The target is a peptidylprolyl isomerase.

Target sequence: MTVTVETLQAGDGQNFPKKGDTVSMHYVGTLLNGNKFDSSRDRGQPFQTKIGVGQVIKGWDEGVPQLSLGQKAKLTCTPDYAYGSRAMGNIIPANSTLIFEVELLKIN

Starting nanobody, numbered sequentially rather than by an antibody scheme: EVQLVESGGGLVQPGGSLRLSCAASGFTSDDYYMSWVRQAPGKGLEWVATINIYDGKIDYVDSVKGRFTISRDNAKKSLYLQMNSLRAEDTAVYYCAKLEPGYTEGFSRGQGTLVTVSS

The predicted pose of the binder on its target:
């Protein structure tokens, strides 16, 4: 079980996040059934985090460093790379596979 | 930094009512979901009520349906939980929670406010 990374739009192919870098990105999160549970694009504000250090789910920590600057990709995160058996109320059921459409906007 | 501060807890008799408040500070954007989560003594977290800020849809855990009402004041960026017909089983620390998909914890919460329902 892993994160699957599918390129939707190529990035620069040269600048990749390293462990501990701060990344800025847009994302749209959906369940397998297509229900959207979150979107930074709808809020109009990019998401910013340190990557590779356990601040974000394993699917992002392993998937986002595979993107180069400007890349859009679809990350498919199996439950053990997302929230596993933890449910987030009725929003994200236990044992959910989460799909994120991510665009890497900025590194540091 | 986002800060969530819960208030309004206290000691109340069974059948009584309390209104919890959550003041949010340090953030400038609306989130998709805000929730009330509770933790009874010796138990894990239970999601009690959730409101989708974007479309207004509300969900409750079955045990509180018809007794609890979640609401939000958009102008004040405040979240409320009106609790009526309280039962001993509702005794818990109540937290205001913000869903944070992507982050490992999945949500952030404040320090909580204690509700004790006892004769």
């Amino acid at each position: 079980m892993t994160v699957t990374v599918e390129t939707l739009q190529a990035g620069d192919g040269q600048n990749f996040p390293k462990k501990g870098d701060t990344v800025s990105m847009h994302y749209v999160g959906t369940l397998l059934n297509g229900n959207k549970f979150d979107s930074s694009r709808d809020r109009g504000q990019p998401f910013q985090t340190k990557i590779g250090v356990g601040q974000v789910i394993k699917g992002w920590d392993e998937g986002v460093p595979q993107l180069s600057l400007g890349q859009k990709a679809k990350l498919t995160c199996t439950p053990d790379y997302a929230y596993g058996s933890r449910a987030m109320g009725n929003i994200i059921p236990a044992n959910s596979t989460l799909i994120f459409e991510v665009e890497l906007l900025k590194i540091n | 930094e986002v800060q969530l501060v819960e208030s309004g807890g206290g000691l109340v008799q069974p059948g009584g009512s309390l209104r919890l408040s959550c003041a949010a500070s340090g953030f400038t954007s609306d989130d998709y979901y805000m929730s009330w989560v509770r933790q009874a003594p010796g138990k894990g977290l239970e999601w009690v009520a959730t409101i989708n800020i974007y479309d207004g849809k509300i969900d409750y855990v079955d045990s509180v349906k018809g007794r609890f009402t979640i609401s939000r004041d958009n102008a004040k960026k405040s979240l409320y939980l009106q609790m009526n017909s309280l039962r001993a089983e509702d005794t818990a620390v109540y937290y205001c929670a913000k869903l944070e998909p992507g982050y490992t914890e999945g949500f952030s919460r404040g320090q909580g406010t204690l509700v004790t329902v006892s004769s």

All structures and binding effects here are computed predictions, not measurements.

## Candidate 1: L99I and G102L

In silico, L99I with G102L should raise affinity for the target. In the binder's CDR3, G102 offers only backbone hydrogen bonds, to target I57 and Y83. Leucine keeps these and reaches into an aromatic pocket formed by target Y27, F47, W60 and F100. I99 touches target M88 and I91, as L99 does. Filling the pocket is the likelier source of the gain, though neither change is tested alone. This candidate becomes the running best.

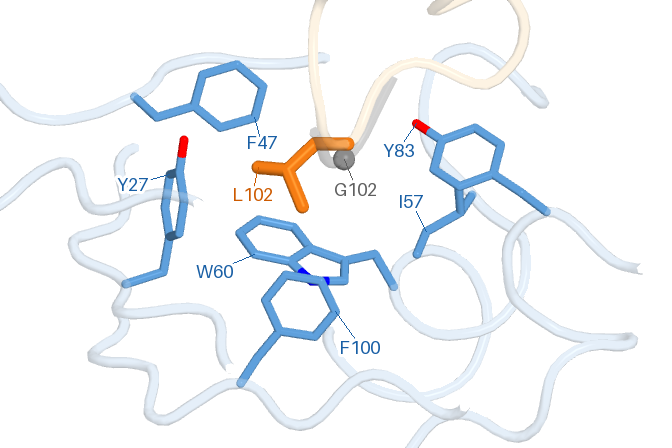
G102L beside target Y27, F47, W60 and F100, with the old side chain gray, the new one orange and target residues blue. These views use one predicted model apiece and draw its polar contacts as dashes; the description keeps to bonds found in a majority of the models.

## Candidate 2: D59S and L102N

Scoring D59S with L102N predicts much poorer binding. In the running best, CDR2 residue D59 only grazes target N90, while L102 fills the pocket. The variant cannot be placed reliably, so its contacts are unknown. Burying a polar amide among aromatic rings is plausibly costly, but D59S may also contribute.

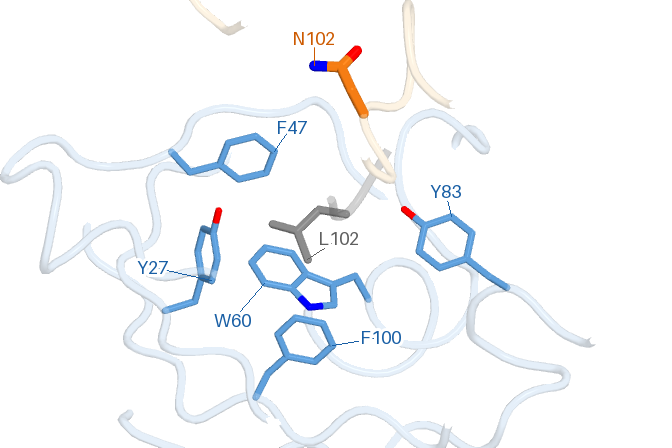
L102N, overlaid on the earlier design's pose, with target Y27, F47, W60, Y83 and F100.

## Candidate 3: L102P

The short version for L102P: binding is predicted to worsen. Proline still meets target Y27, F47 and W60, but loses the F100 contact and the backbone hydrogen bond to Y83. Its short, rigid ring probably fills the pocket less well, and leucine stays.

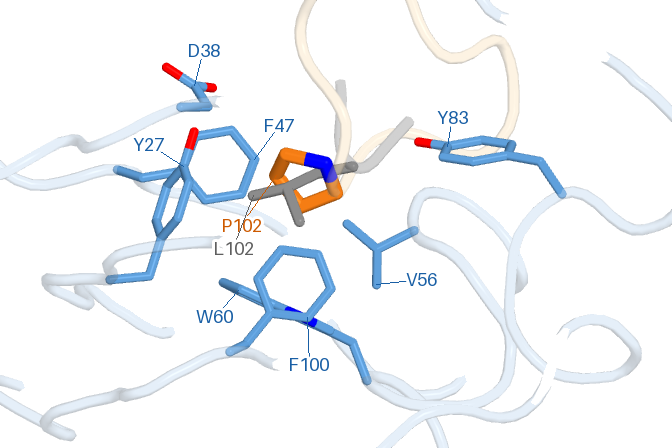
L102P among target Y27, F47, W60, Y83 and F100.

## Candidate 4: I99F and L102Y

Carrying I99F and L102Y, the modelled complex appears far less stable than the running best. F99 adds target I92 to its contacts, while Y102 loses target F100 and the backbone bond to Y83. A bulky, polar-tipped ring may fit the pocket poorly, although F99 could share the blame.

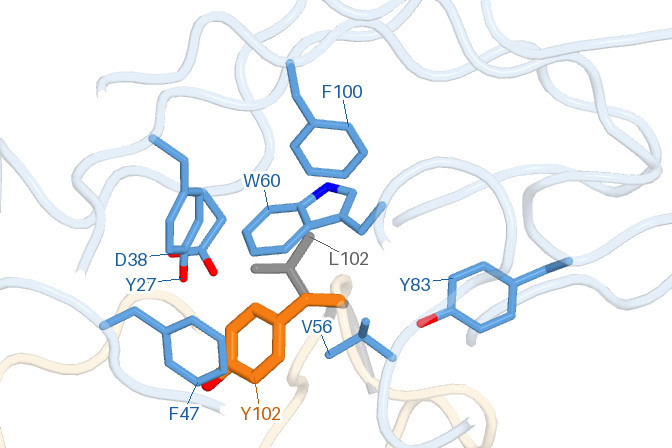
L102Y among target Y27, F47, W60, Y83 and F100.

## Candidate 5: Y32D and P101L

According to the structural model, Y32D with P101L leaves predicted binding about the same. Neither residue at CDR1 position 32 makes a lasting contact here. In CDR3, L101 keeps proline's contacts with target F37 and D38 and adds I92, without evident benefit. Neither change is kept.

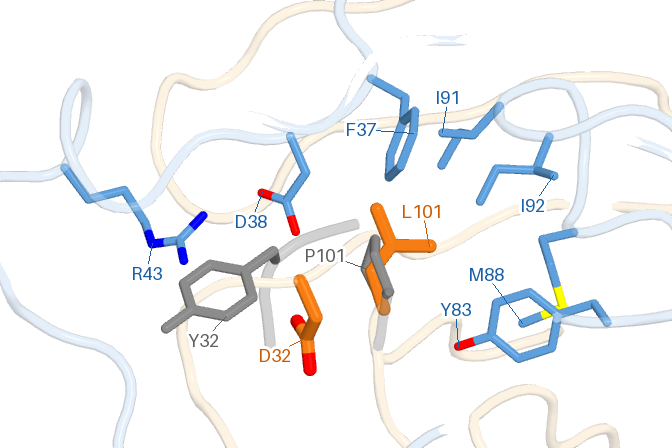
P101L and Y32D with target F37, D38, R43 and I92.

## Candidate 6: Y54D and I99V

For Y54D with I99V, the computed binding outlook is strongly negative. In the running best, CDR2 residue Y54 lies against target R43 and hydrogen-bonds to its backbone, while I99 touches target M88 and I91. The variant has no dependable placement to compare. Both changes remove nonpolar surface and one adds a charge, so either could be responsible.

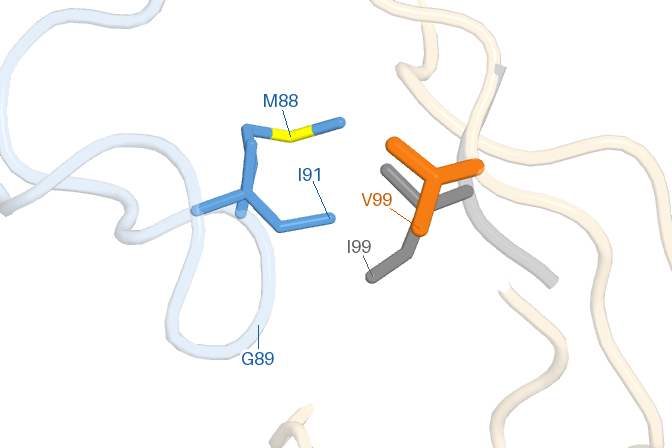
I99V beside target M88, G89 and I91.

## Candidate 7: Y33S and Y103L

In silico, Y33S with Y103L should raise affinity substantially. In CDR1, S33 gives up tyrosine's hydrogen bond to the target F37 backbone and only brushes I91. In CDR3, L103 keeps the backbone bond to target Y83 but loses packing against F47 and Q55.

Nearby, binder W47 gains packing against target M88, and binder T50 against target N90 and I91, although both lose hydrogen bonds to N90. Smaller side chains may let the binder settle differently, but the contacts do not explain so large a gain. Both changes enter the running best.

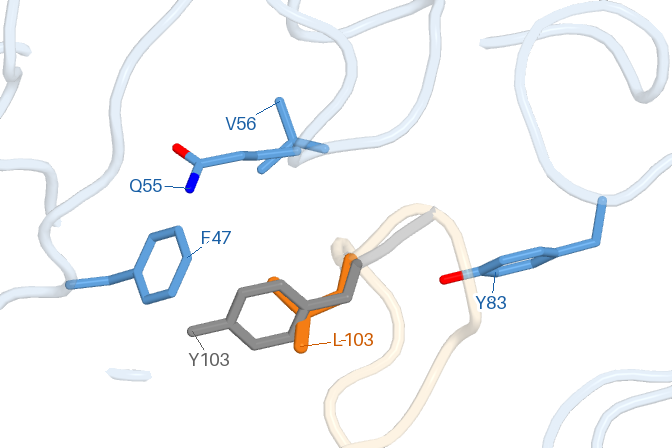
Y103L with target F47, Q55, V56 and Y83.

## Candidate 8: F107P

Scoring F107P suggests much poorer predicted binding. This CDR3 phenylalanine only skims target M88, and proline makes no lasting contact. The damage is probably indirect, with proline reshaping the loop. Consistent with that, binder L103 loses its backbone bond to target Y83 and binder W47 loses target M88, though other contacts form.

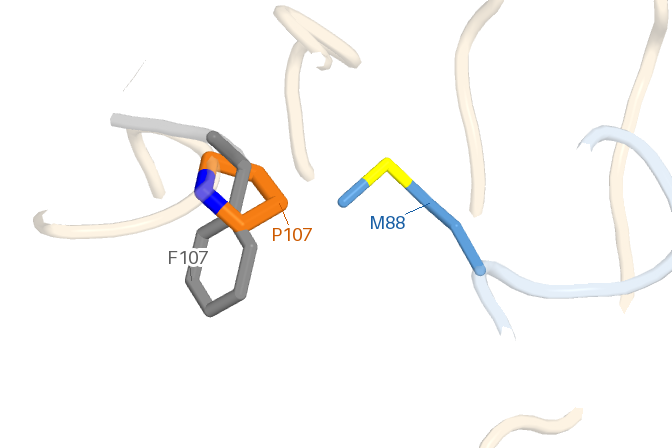
F107P beside target M88.

## Candidate 9: P101I and T104S

The short version for P101I with T104S: no real change in binding is expected. I101 spreads onto target Y83, M88 and I91. S104 keeps threonine's hydrogen bonds to the target backbone at G54, Q55 and V56, as suits another small hydroxyl side chain, but binder positions 104 and 105 lose their bonds to target R86. Gains and losses may cancel, and the running best stands.

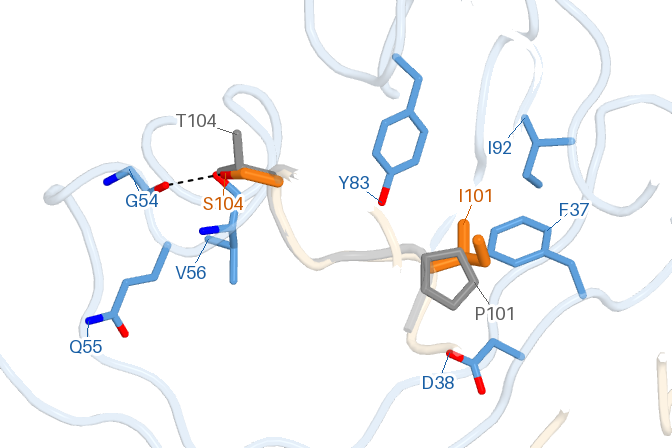
P101I and T104S with target F37, D38, G54, Q55, V56 and Y83.

## Candidate 10: N52V and E105D

Carrying N52V and E105D, the modelled complex appears much less stable than the running best. In CDR2, N52 rests against target I91, which valine scarcely reaches, and binder T50 also loses its packing against target N90. In CDR3, D105 retains the backbone bond to target R86. The visible losses point toward position 52, without clearing the shorter acid at 105.

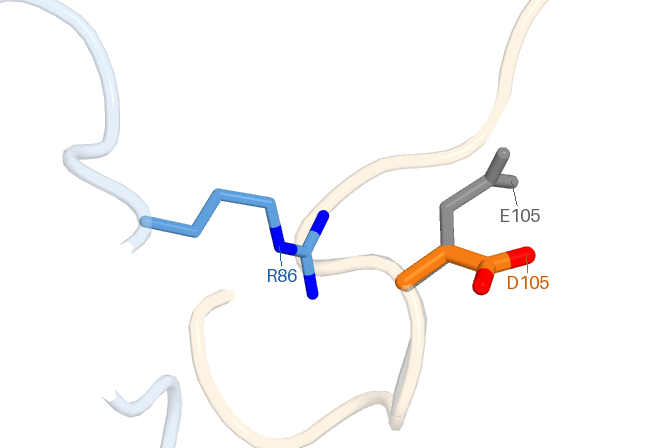
E105D beside target R86.

## Candidate 11: L102M

According to the structural model, L102M increases predicted binding. Methionine touches the same target rings as leucine and keeps the backbone bonds to target I57 and Y83. Elsewhere, binder Y54 gains a hydrogen bond to target D42, and binder P101 loses target I92. The flexible, unbranched side chain may simply fit the pocket more comfortably. M102 joins the running best.

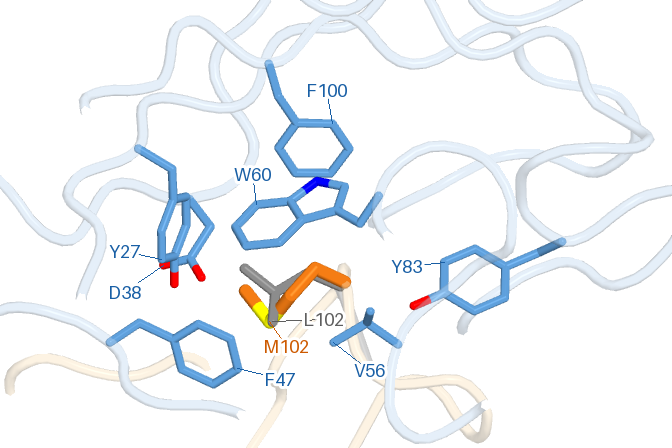
L102M among target Y27, F47, W60, Y83 and F100.

## Candidate 12: M102P and T104P

For M102P with T104P, the computed binding outlook is roughly neutral. P102 again loses target F100 and the bond to Y83. P104 trades hydrogen bonds to the target's G54–V56 backbone for packing against Q55 and V56. Since proline at 102 alone fares worse than leucine, P104 may be compensating through packing or loop stiffness. Neither change is carried forward.

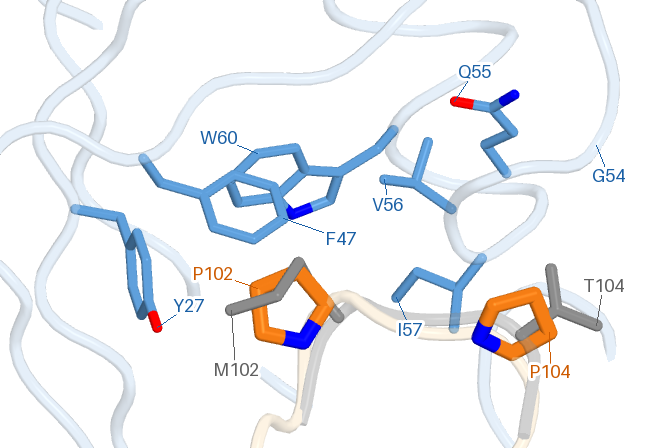
M102P and T104P with target Y27, F47, Q55, V56 and W60.

## Candidate 13: T104H and G106N

In silico, T104H with G106N should lower affinity sharply. Of threonine's hydrogen bonds, H104 keeps only the backbone link to target Q55. N106 gains packing against target Y83 and M88 and a bond to R86, yet binder M102 and L103 both lose their bonds to target Y83. The larger side chains may push CDR3 out of position.

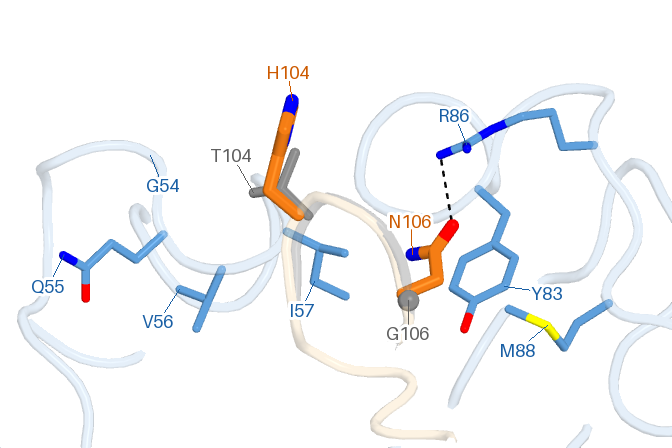
T104H and G106N with target G54, Q55, V56, Y83, R86 and M88.

## Candidate 14: K57H

Scoring K57H predicts poorer binding. Both residues at this CDR2 position make only glancing contact with target N90, so local contacts do not explain the result. Farther away, binder M102 loses target F100 and its bond to Y83, which suggests a shift in how the binder sits.

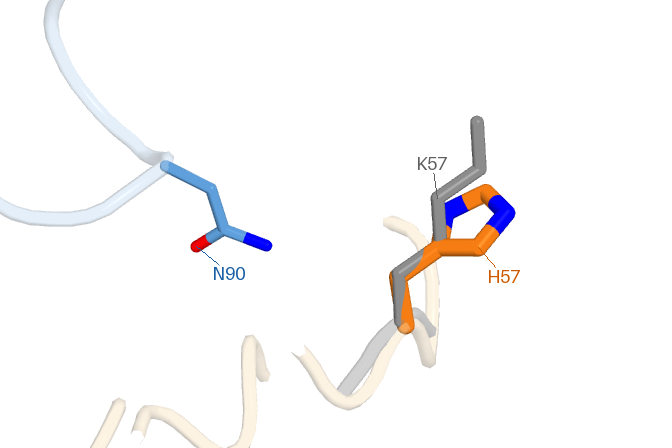
K57H beside target N90.

## Candidate 15: Y32L and Y54W

The short version for Y32L with Y54W: much worse binding is expected. Binder Y32 now hydrogen-bonds to target R43, and leucine keeps only the packing. W54 covers more of the target and bonds to its F37 backbone, but lacks tyrosine's bonds to target D42 and the S39 backbone. The tyrosine hydroxyls may matter more than added surface, though their effects cannot be separated.

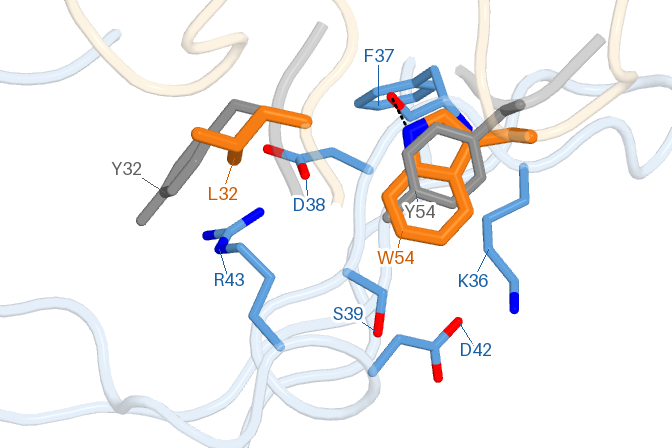
Y54W and Y32L with target K36, F37, D38, S39, D42 and R43.

## Candidate 16: I58M

Carrying I58M, the modelled complex appears about as stable as the running best. In CDR2, I58 hardly reaches target N90 and methionine makes no persistent contact, so this side chain probably contributes little. The change is not kept.

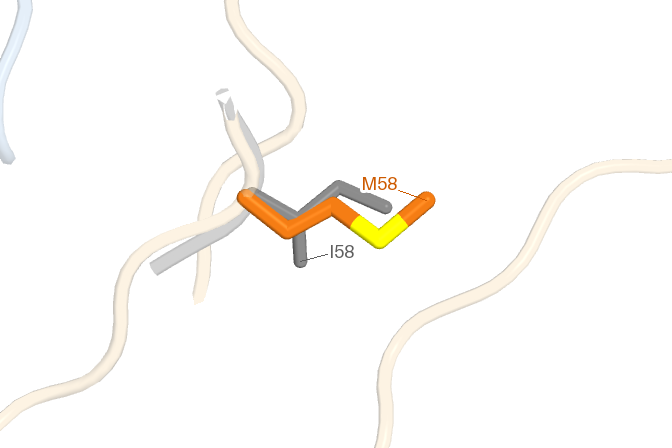
I58M, with no target residue close enough to draw.

## What the target wants from a binder

The best design overall is candidate 11, which carries Y33S, L99I, G102M and Y103L. It is predicted to bind far better than the start, and its interface is modelled with confidence.

Final sequence: EVQLVESGGGLVQPGGSLRLSCAASGFTSDDYSMSWVRQAPGKGLEWVATINIYDGKIDYVDSVKGRFTISRDNAKKSLYLQMNSLRAEDTAVYYCAKIEPMLTEGFSRGQGTLVTVSS

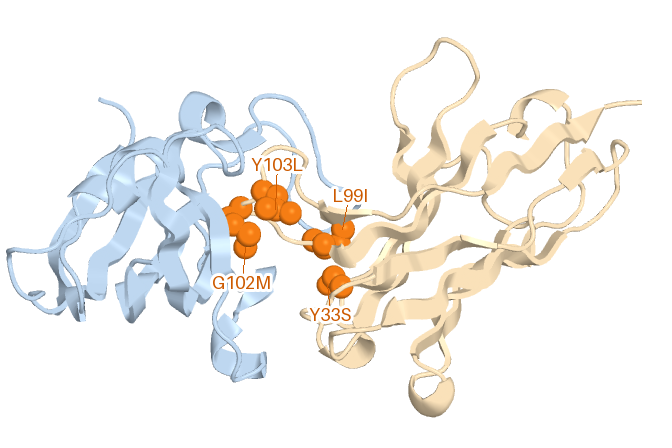
The whole final complex, with the target pale blue, the binder pale orange and side chains that differ from the start as orange spheres.

The predictions favor a flexible, nonpolar side chain at binder position 102, methionine ahead of leucine, in the pocket of target Y27, F47, W60 and F100. Around it, the CDR3 backbone bonds to target I57, Y83 and R86. A compact residue such as threonine suits position 104, beside the target's G54–V56 loop, while position 101 appears to accept several nonpolar side chains.

Outside the pocket, the predictions favor binder I99 and N52 against target I91, and tyrosines at 32 and 54 for hydrogen bonds around target D42 and R43. Serine at 33 with leucine at 103 is preferred to tyrosines at both. All of these preferences outside the pocket rest on paired changes.

The predictions argue against proline at binder position 107, histidine at 57 and a lone proline substitution at 102. Less directly, they disfavor asparagine or tyrosine in the pocket and added bulk at 104 and 106 together.